# Fitting an antibody to excinuclease ABC subunit C

How can a binder cover a surface where aromatic and aliphatic side chains lie among lysines and glutamates? Burying nonpolar groups is generally favorable, but burying a charge is costly unless a partner replaces the lost water. Here an antibody Fv meets this problem on excinuclease ABC subunit C from an Omnitrophica bacterium.

Target: MHYVYILQSQTDREKYYVGLTDNIERRLGQHNHSPTCNYTKKYAPWELRMYLAFKDRQKASEFEVYLKSPSGKAFLQKRLI

Starting antibody: VH: DVKLVESGGGLVKLGGSLKLSCAASGFTLSFGDMSWVRQTPEKRLELVATIVFPDGGTYHPDTMKGRFTISRDNAKNTLYLQMSSLKSEDTALYYCARFVSSSDTDSSYWGQGTTLTVSS VL: DVVMTQTPLSLPVSLGDPASISCRSSQSLDDNFGETYLHWYLQKPGQSPKLLIYKVSNRASGVPDKFSGSGSGTDFTLKISRVEAEDQGVYFCSQKKQNPYTFGGGTKLEIK

Structure prediction before any mutation:
Amino acid sequence: MHYVYILQSQTDREKYYVGLTDNIERRLGQHNHSPTCNYTKKYAPWELRMYLAFKDRQKASEFEVYLKSPSGKAFLQKRLI
Amino acid sequence: DVKLVESGGGLVKLGGSLKLSCAASGFTLSFGDMSWVRQTPEKRLELVATIVFPDGGTYHPDTMKGRFTISRDNAKNTLYLQMSSLKSEDTALYYCARFVSSSDTDSSYWGQGTTLTVSS
Amino acid sequence: DVVMTQTPLSLPVSLGDPASISCRSSQSLDDNFGETYLHWYLQKPGQSPKLLIYKVSNRASGVPDKFSGSGSGTDFTLKISRVEAEDQGVYFCSQKKQNPYTFGGGTKLEIK
Repeated sequence: MHYVYILQSQTDREKYYVGLTDNIERRLGQHNHSPTCNYTKKYAPWELRMYLAFKDRQKASEFEVYLKSPSGKAFLQKRLI
Repeated sequence: DVKLVESGGGLVKLGGSLKLSCAASGFTLSFGDMSWVRQTPEKRLELVATIVFPDGGTYHPDTMKGRFTISRDNAKNTLYLQMSSLKSEDTALYYCARFVSSSDTDSSYWGQGTTLTVSS
Repeated sequence: DVVMTQTPLSLPVSLGDPASISCRSSQSLDDNFGETYLHWYLQKPGQSPKLLIYKVSNRASGVPDKFSGSGSGTDFTLKISRVEAEDQGVYFCSQKKQNPYTFGGGTKLEIK
């Protein structure tokens, strides 16, 4: 299974992160304990807000691309968080 | 391989109408946003219209009120731009474009463009 | 709509010299997902625009490291460390934070 997931910052509830992974538990642990970028480090710790599971890796990737577009961000904010 | 091919441009009289087509391959047209972007003779780039996923909603700049309609035919994987009430300022090279963004990269795909000339 | 203001509009440069192009947006291009939606395009003569730099500072595939981008919020800069003949063309900044996407007026870079 391939997961498109949304995290919400625990230190600033207006901050979010969208990602793609095969293992949500491991990836969330990485964001909270070993962050690799300044944004995820600045707003750690993170909690899982929601996710969508895909059987098809290509479809999961296409959906992540959509969620990072302006229309996908609007959908995400209205329907997913 | 993403490929976009525009067609349908030409010479049109003031007030006339024209429909542009964009044949898409290498991706599913209906999943994601698609745009028409024009380049004026002064080399300025202006987004003309965008059609969005999932509901097919449309966006256009404040200056394009009611004259242009973007649409898609998912079975033919083809994007359209219906233009009416053409003005001299609509003379431009019209591109079909797809803009892609992900966590790791960003890409843009542009066709070669099709030219519209509006004459008096 | 987000207005993109680009300076200079014309940039004559001696071969091998550095070049710098400024872009300003009428509103912040930062979002609450950790992204900044400022992009740079190069359009060489007779070609369609090609993505050069995405999200402020990331080089597109195949773009040499002489191109660098910087900035945040509303103020952005593209730098070229050593201009060569193949760098001639029109450079555009663009925002993709919100529809409709908008572009700067372009900067024509040419070897003088």

All structures and outcomes here are computed, not measured. Numbering is sequential along each chain, not by an antibody scheme. Binder residues are marked heavy or light, and the parent is the best design so far.

## The light-chain loops and their neighbors

Light Phe33 lies against target Tyr16, Val18, Lys73 and Leu76. Does light Phe33Leu improve binding, or is it a liability?

Prediction: It is a liability. The variant cannot be placed reliably, perhaps because leucine covers this patch less fully than a ring.

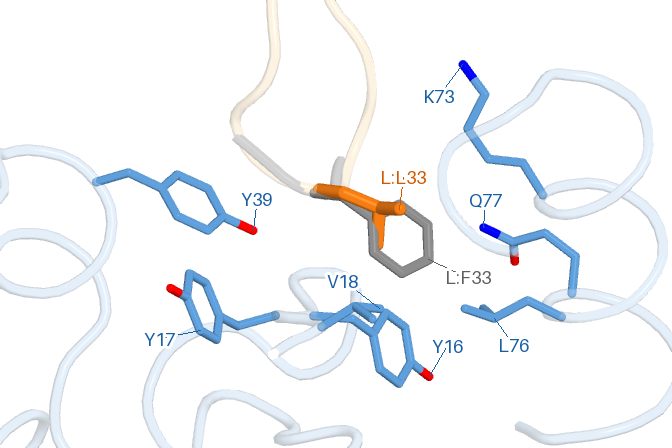
Light Phe33Leu, with the old side chain gray, the new one orange, and target residues including Tyr16, Lys73 and Leu76 blue. In every panel, a dashed line is a polar contact in that particular model; only those that persist from model to model count as bonds in the text.

Next to that phenylalanine, light Gly34 grazes target Tyr39. Is the light Phe33Leu/Gly34Trp variant a weaker or stronger partner?

Prediction: Weaker, it appears. Its placement is uncertain, and a neighboring tryptophan does not seem to make up for the lost ring.

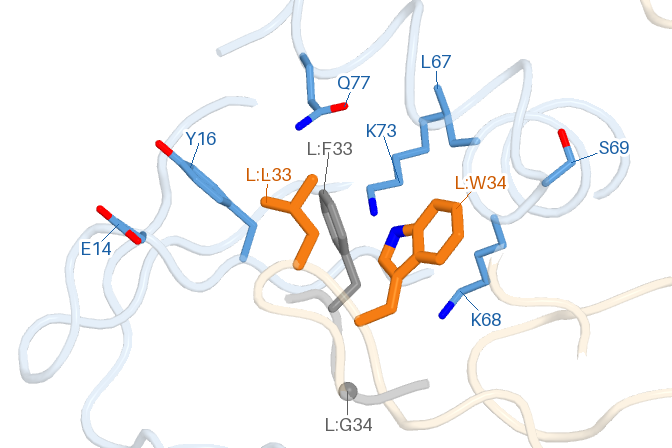
Light Phe33Leu/Gly34Trp near target Tyr16, Lys68 and Lys73.

Heavy Val52 rests on target Ser71, while light Gly34 skims Tyr39. What impact does heavy Val52Gln/light Gly34Leu have on binding strength?

Prediction: It decreases. No dependable structure emerges, and neither substitution can be singled out.

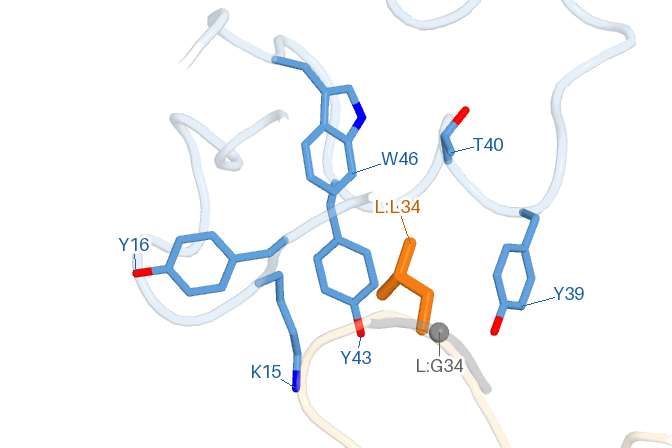
Light Gly34Leu near target Tyr16 and Tyr39.

Heavy Phe31 contacts target Glu62 and Phe63, light Phe33 covers the Tyr16 patch, and light Tyr37 hydrogen-bonds to Lys73. After heavy Phe31Leu/light Phe33Leu/light Tyr37Phe, how well does the antibody bind?

Prediction: Probably less well than before. The pose is unresolved. Two rings and a hydroxyl are gone, though light Phe33Leu is already unfavorable alone.

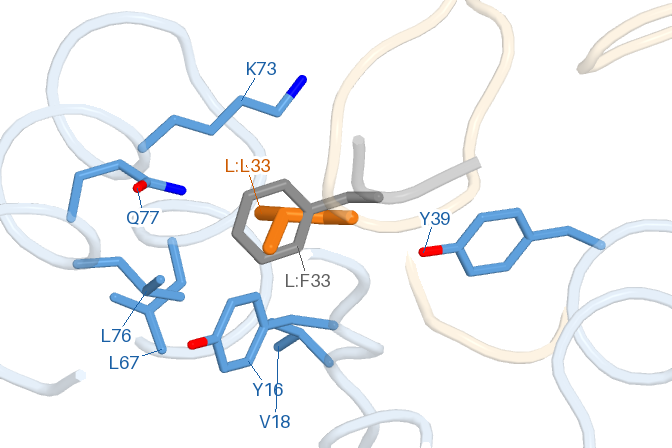
Light Phe33Leu near target Tyr16, Val18 and Leu76.

Light Glu35 brushes target Lys68, and light Tyr101 sits against Pro70. Does light Glu35Gln/Tyr101Leu raise, lower or preserve binding?

Prediction: It lowers it, leaving no clear binding mode. Aromatic rings stack well on proline, so losing the tyrosine may contribute.

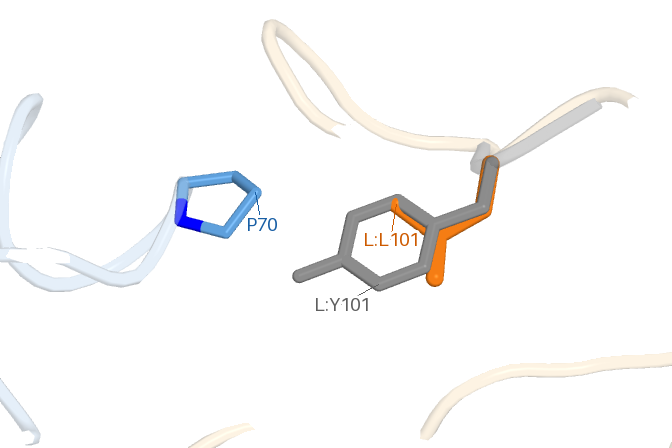
Light Tyr101Leu beside target Pro70.

Light Gly34 only just reaches target Tyr39, as light Lys97 and Asn99 do Pro70. Is light Gly34Phe/Lys97Tyr/Asn99Tyr good or bad news for binding?

Prediction: Good news, and this variant becomes the parent. Light Phe34 nestles against target Tyr16, Lys73, Leu76 and Gln77, and light Tyr99 against Pro70 and Ser71, while light Tyr97 stays peripheral. The added aromatic packing plausibly outweighs lost heavy-chain contacts with target Tyr66 and Ser71, although credit cannot be divided.

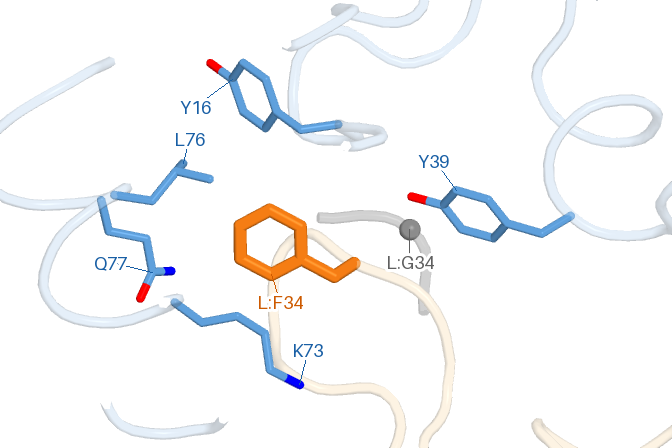
Light Gly34Phe near target Tyr16, Lys73, Leu76 and Gln77, with the old binder laid onto the new pose.

Heavy Val100 touches target Val65, and light Tyr99 covers Pro70 and Ser71. Does heavy Val100Pro/light Tyr99Asp improve binding, or is it a liability?

Prediction: It is a major liability, with no trustworthy pose. Proline may distort the loop, and aspartate may be a poor replacement for a ring.

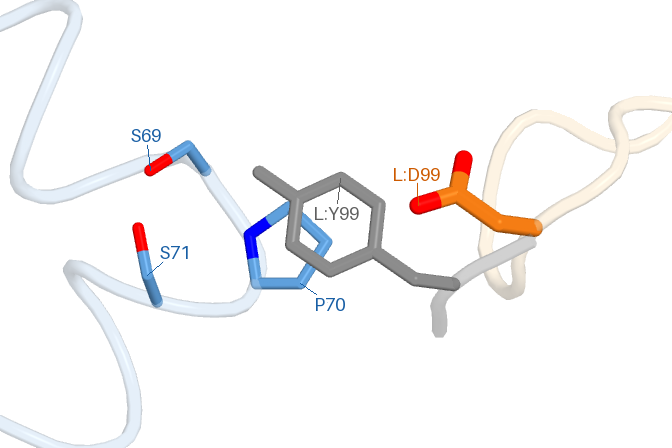
Light Tyr99Asp near target Ser69, Pro70 and Ser71.

Light Glu35 now leans on target Tyr17 and Tyr39, and light Tyr101 on Pro70. Is the light Glu35Ile/Tyr101Asn variant a weaker or stronger partner?

Prediction: Much weaker, it appears. The complex is poorly defined. Removing the ring beside target Pro70 is again suspect, but again light position 35 changes too.

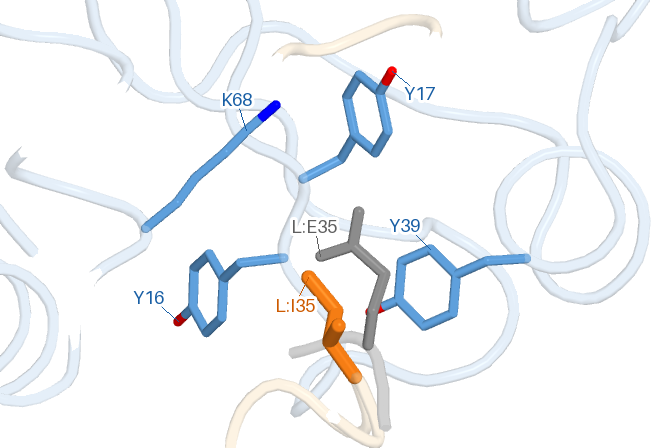
Light Glu35Ile near target Tyr17 and Tyr39.

## Around heavy CDR2 and CDR3

Heavy Pro54 has no consistent contact with the target. What impact does heavy Pro54Phe have on binding strength?

Prediction: It increases, and the substitution is kept. The new ring meets target Tyr66, heavy Val52 settles against Tyr66 and Ser71, and heavy Arg98 forms a salt bridge with Glu62, though heavy Val100 leaves Val65. Phenylalanine probably reaches aromatic surface that proline cannot, and removing proline may also relax the loop.

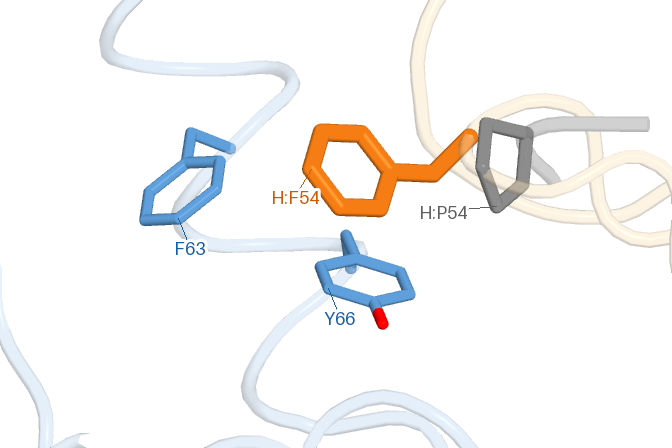
Heavy Pro54Phe near target Phe63 and Tyr66.

Heavy Ser103 hydrogen-bonds to target Glu64, and light Glu35 contacts Tyr39. After heavy Ser103Thr/light Glu35Ser, how well does the antibody bind?

Prediction: Probably less well. Heavy Thr103 keeps the Glu64 bonds and adds one to the target's Leu20 backbone, but light Ser35 scarcely reaches Tyr39 and heavy Arg98 loses its salt bridge. Such losses may outweigh the new hydrogen bonding.

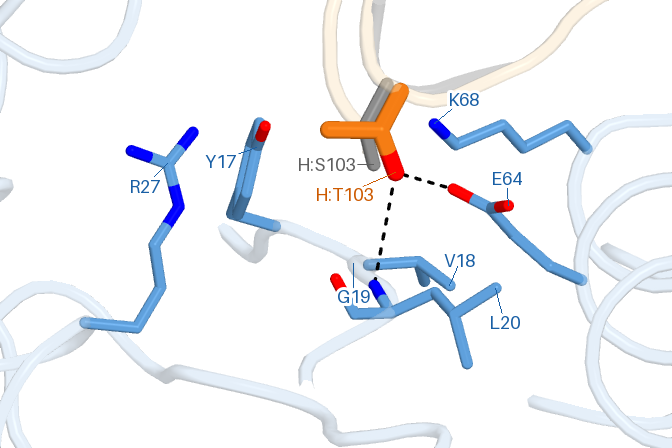
Heavy Ser103Thr near target Leu20, Glu64 and Lys68.

Heavy Ser102 grazes target Glu64 and Lys68, while light Tyr37 lies along Lys73. Does heavy Ser102Gly/light Tyr37Asp raise, lower or preserve binding?

Prediction: It raises it, and both substitutions carry forward. The heavy Gly102 backbone hydrogen-bonds to target Lys68, light Asp37 forms a salt bridge with Lys73, and light Lys55 no longer crowds Lys68 with a like charge. Together the changes seem to accommodate the target's lysines better.

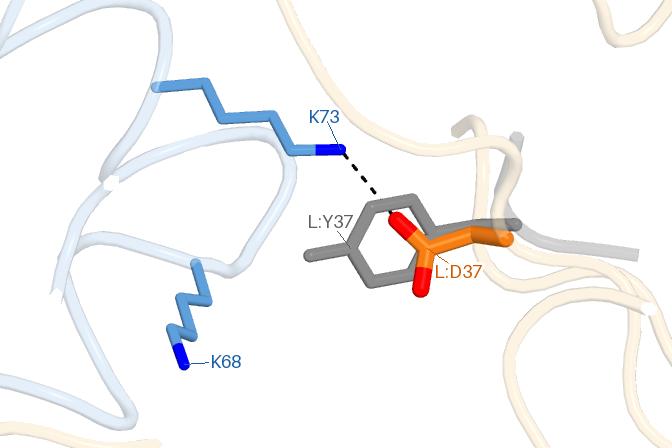
Light Tyr37Asp near target Lys68 and Lys73.

## Around light CDR3

Light Lys96 makes only glancing contact with target Pro70. Is light Lys96Gln good or bad news for binding?

Prediction: Very bad news. Glutamine is just as peripheral, so local contacts do not explain the result. Farther away, packing rearranges, with heavy Val52 leaving target Tyr66 and Ser71.

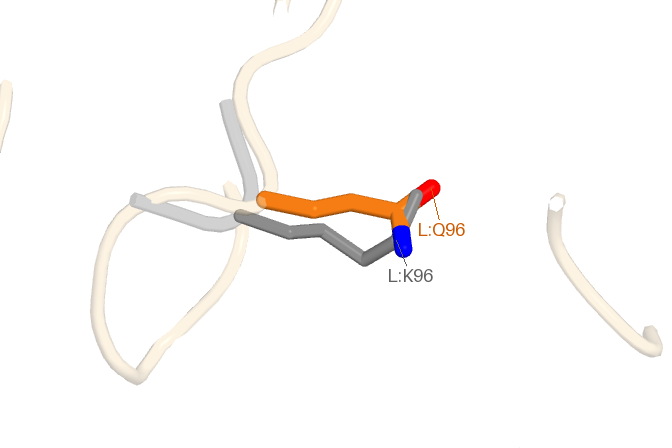
Light Lys96Gln, with no target residue close enough to draw.

Heavy Tyr59 brushes target Ser71, and light Tyr101 rests on Pro70. Does heavy Tyr59Arg/light Tyr101Trp improve binding, or is it a liability?

Prediction: It is a severe liability, and no convincing complex results. Tryptophan may be too bulky, or the added positive charge unwelcome.

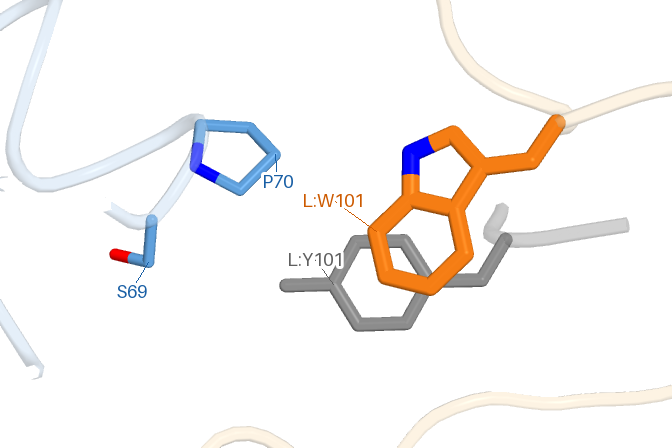
Light Tyr101Trp near target Ser69 and Pro70.

Light Glu35 sits against target Tyr39, and light Lys96 skims Pro70. Is the light Glu35Asp/Lys96Gln variant a weaker or stronger partner?

Prediction: Stronger, it appears, and it becomes the parent. Both positions keep their contacts. Elsewhere, heavy Phe31 gains a backbone hydrogen bond to target Glu62, heavy Phe54 reaches Phe63 and heavy Arg98 meets Val65, while some other heavy CDR3 contacts disappear. Since light Lys96Gln alone fares badly, the shorter acid seems to make the difference in this background, perhaps by reseating the antibody.

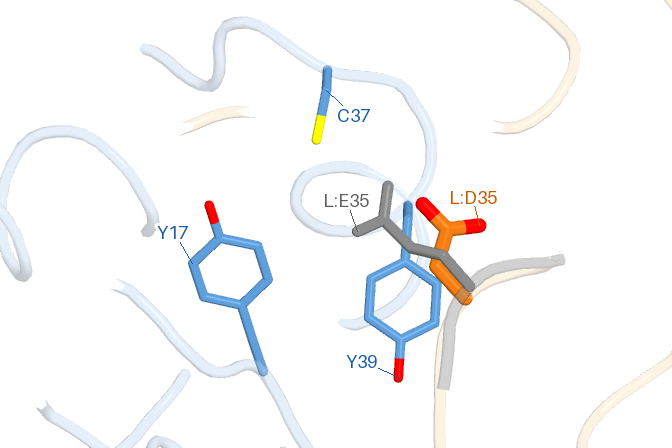
Light Glu35Asp near target Tyr17, Cys37 and Tyr39.

Light Tyr99 covers target Pro70 and Ser71. What impact does light Tyr99Phe have on binding strength?

Prediction: It decreases sharply, and the pose becomes uncertain. Only a hydroxyl is removed, which suggests that it matters, although the parent's contacts do not show why.

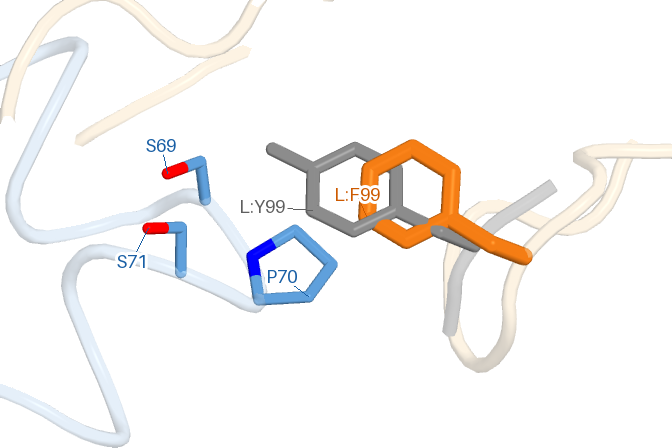
Light Tyr99Phe near target Pro70 and Ser71, with the variant laid onto the parent's pose.

## Heavy CDR1 and light CDR2

The backbones of heavy Ser30 and Phe31 hydrogen-bond to target Glu62. Heavy Phe31 also contacts Lys59 and Phe63, while light Tyr99 covers Pro70 and Ser71. After heavy Ser30Pro/heavy Phe31Leu/light Tyr99Asp, how well does the antibody bind?

Prediction: Probably far less well. It finds no settled position. Proline could disturb the backbone bonds, and either lost ring could cost packing.

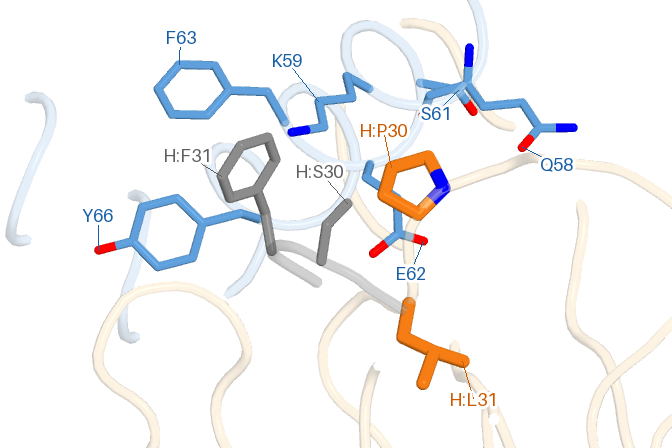
Heavy Ser30Pro/Phe31Leu near target Lys59, Glu62 and Phe63, with the variant laid onto the parent's pose.

Light Asp35 touches target Tyr39, and light Ser57 hydrogen-bonds to Asn38. Does light Asp35Glu/Ser57Arg raise, lower or preserve binding?

Prediction: It lowers it greatly. Light Glu35 still meets target Tyr39, but light Arg57 hardly reaches Asn38. The antibody shifts, losing heavy CDR1 contacts with target Gln58 and Glu62. Either longer side chain might be responsible.

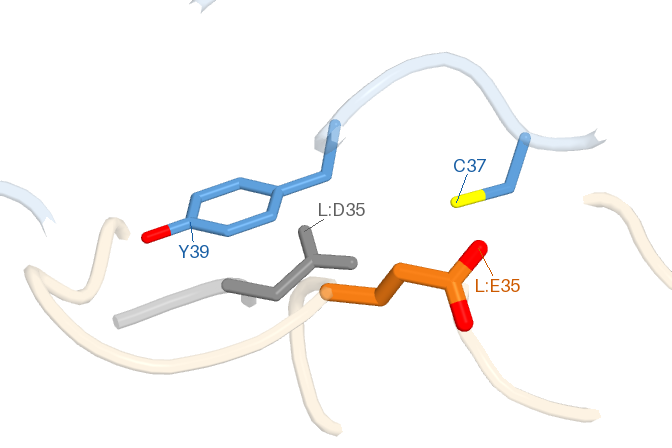
Light Asp35Glu near target Cys37 and Tyr39.

## The whole interface

The best design carries heavy Pro54Phe/Ser102Gly and light Gly34Phe/Glu35Asp/Tyr37Asp/Lys96Gln/Lys97Tyr/Asn99Tyr. Its interface is modelled confidently, and it is predicted to bind far better than the starting antibody.

Final antibody: VH: DVKLVESGGGLVKLGGSLKLSCAASGFTLSFGDMSWVRQTPEKRLELVATIVFFDGGTYHPDTMKGRFTISRDNAKNTLYLQMSSLKSEDTALYYCARFVSGSDTDSSYWGQGTTLTVSS VL: DVVMTQTPLSLPVSLGDPASISCRSSQSLDDNFFDTDLHWYLQKPGQSPKLLIYKVSNRASGVPDKFSGSGSGTDFTLKISRVEAEDQGVYFCSQQYQYPYTFGGGTKLEIK

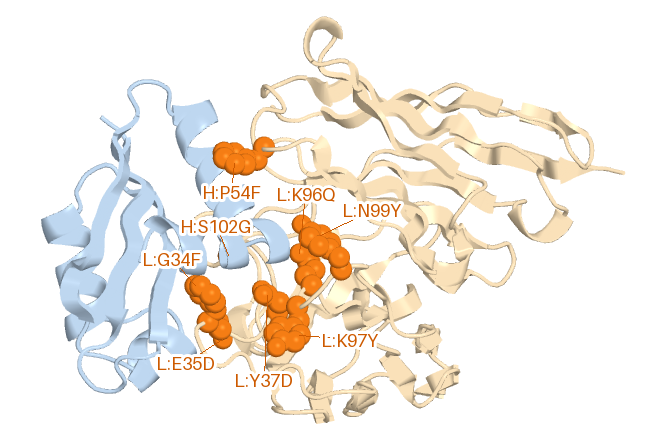
The final complex, with the target pale blue, the binder pale orange and side chains that differ from the start as orange spheres.

The predictions favor aromatic rings on the target's nonpolar patches: light Phe33 and Phe34 around target Tyr16, heavy Phe31 and Phe54 around Phe63, and light Tyr99 and Tyr101 at Pro70. They also favor opposite charges, with light Asp31 and Asp37 at target Lys73 and heavy Arg98 at Glu62. Small residues appear to suit the surroundings, as with heavy Gly102, light Asp35 and light Ser57.

They disfavor leucine at light 33, loss of the hydroxyl at light 99, and light Gln96 without light Asp35. Replacing light Tyr101 or putting proline at heavy 30 or 100 also looks risky, though that evidence comes only from combined substitutions.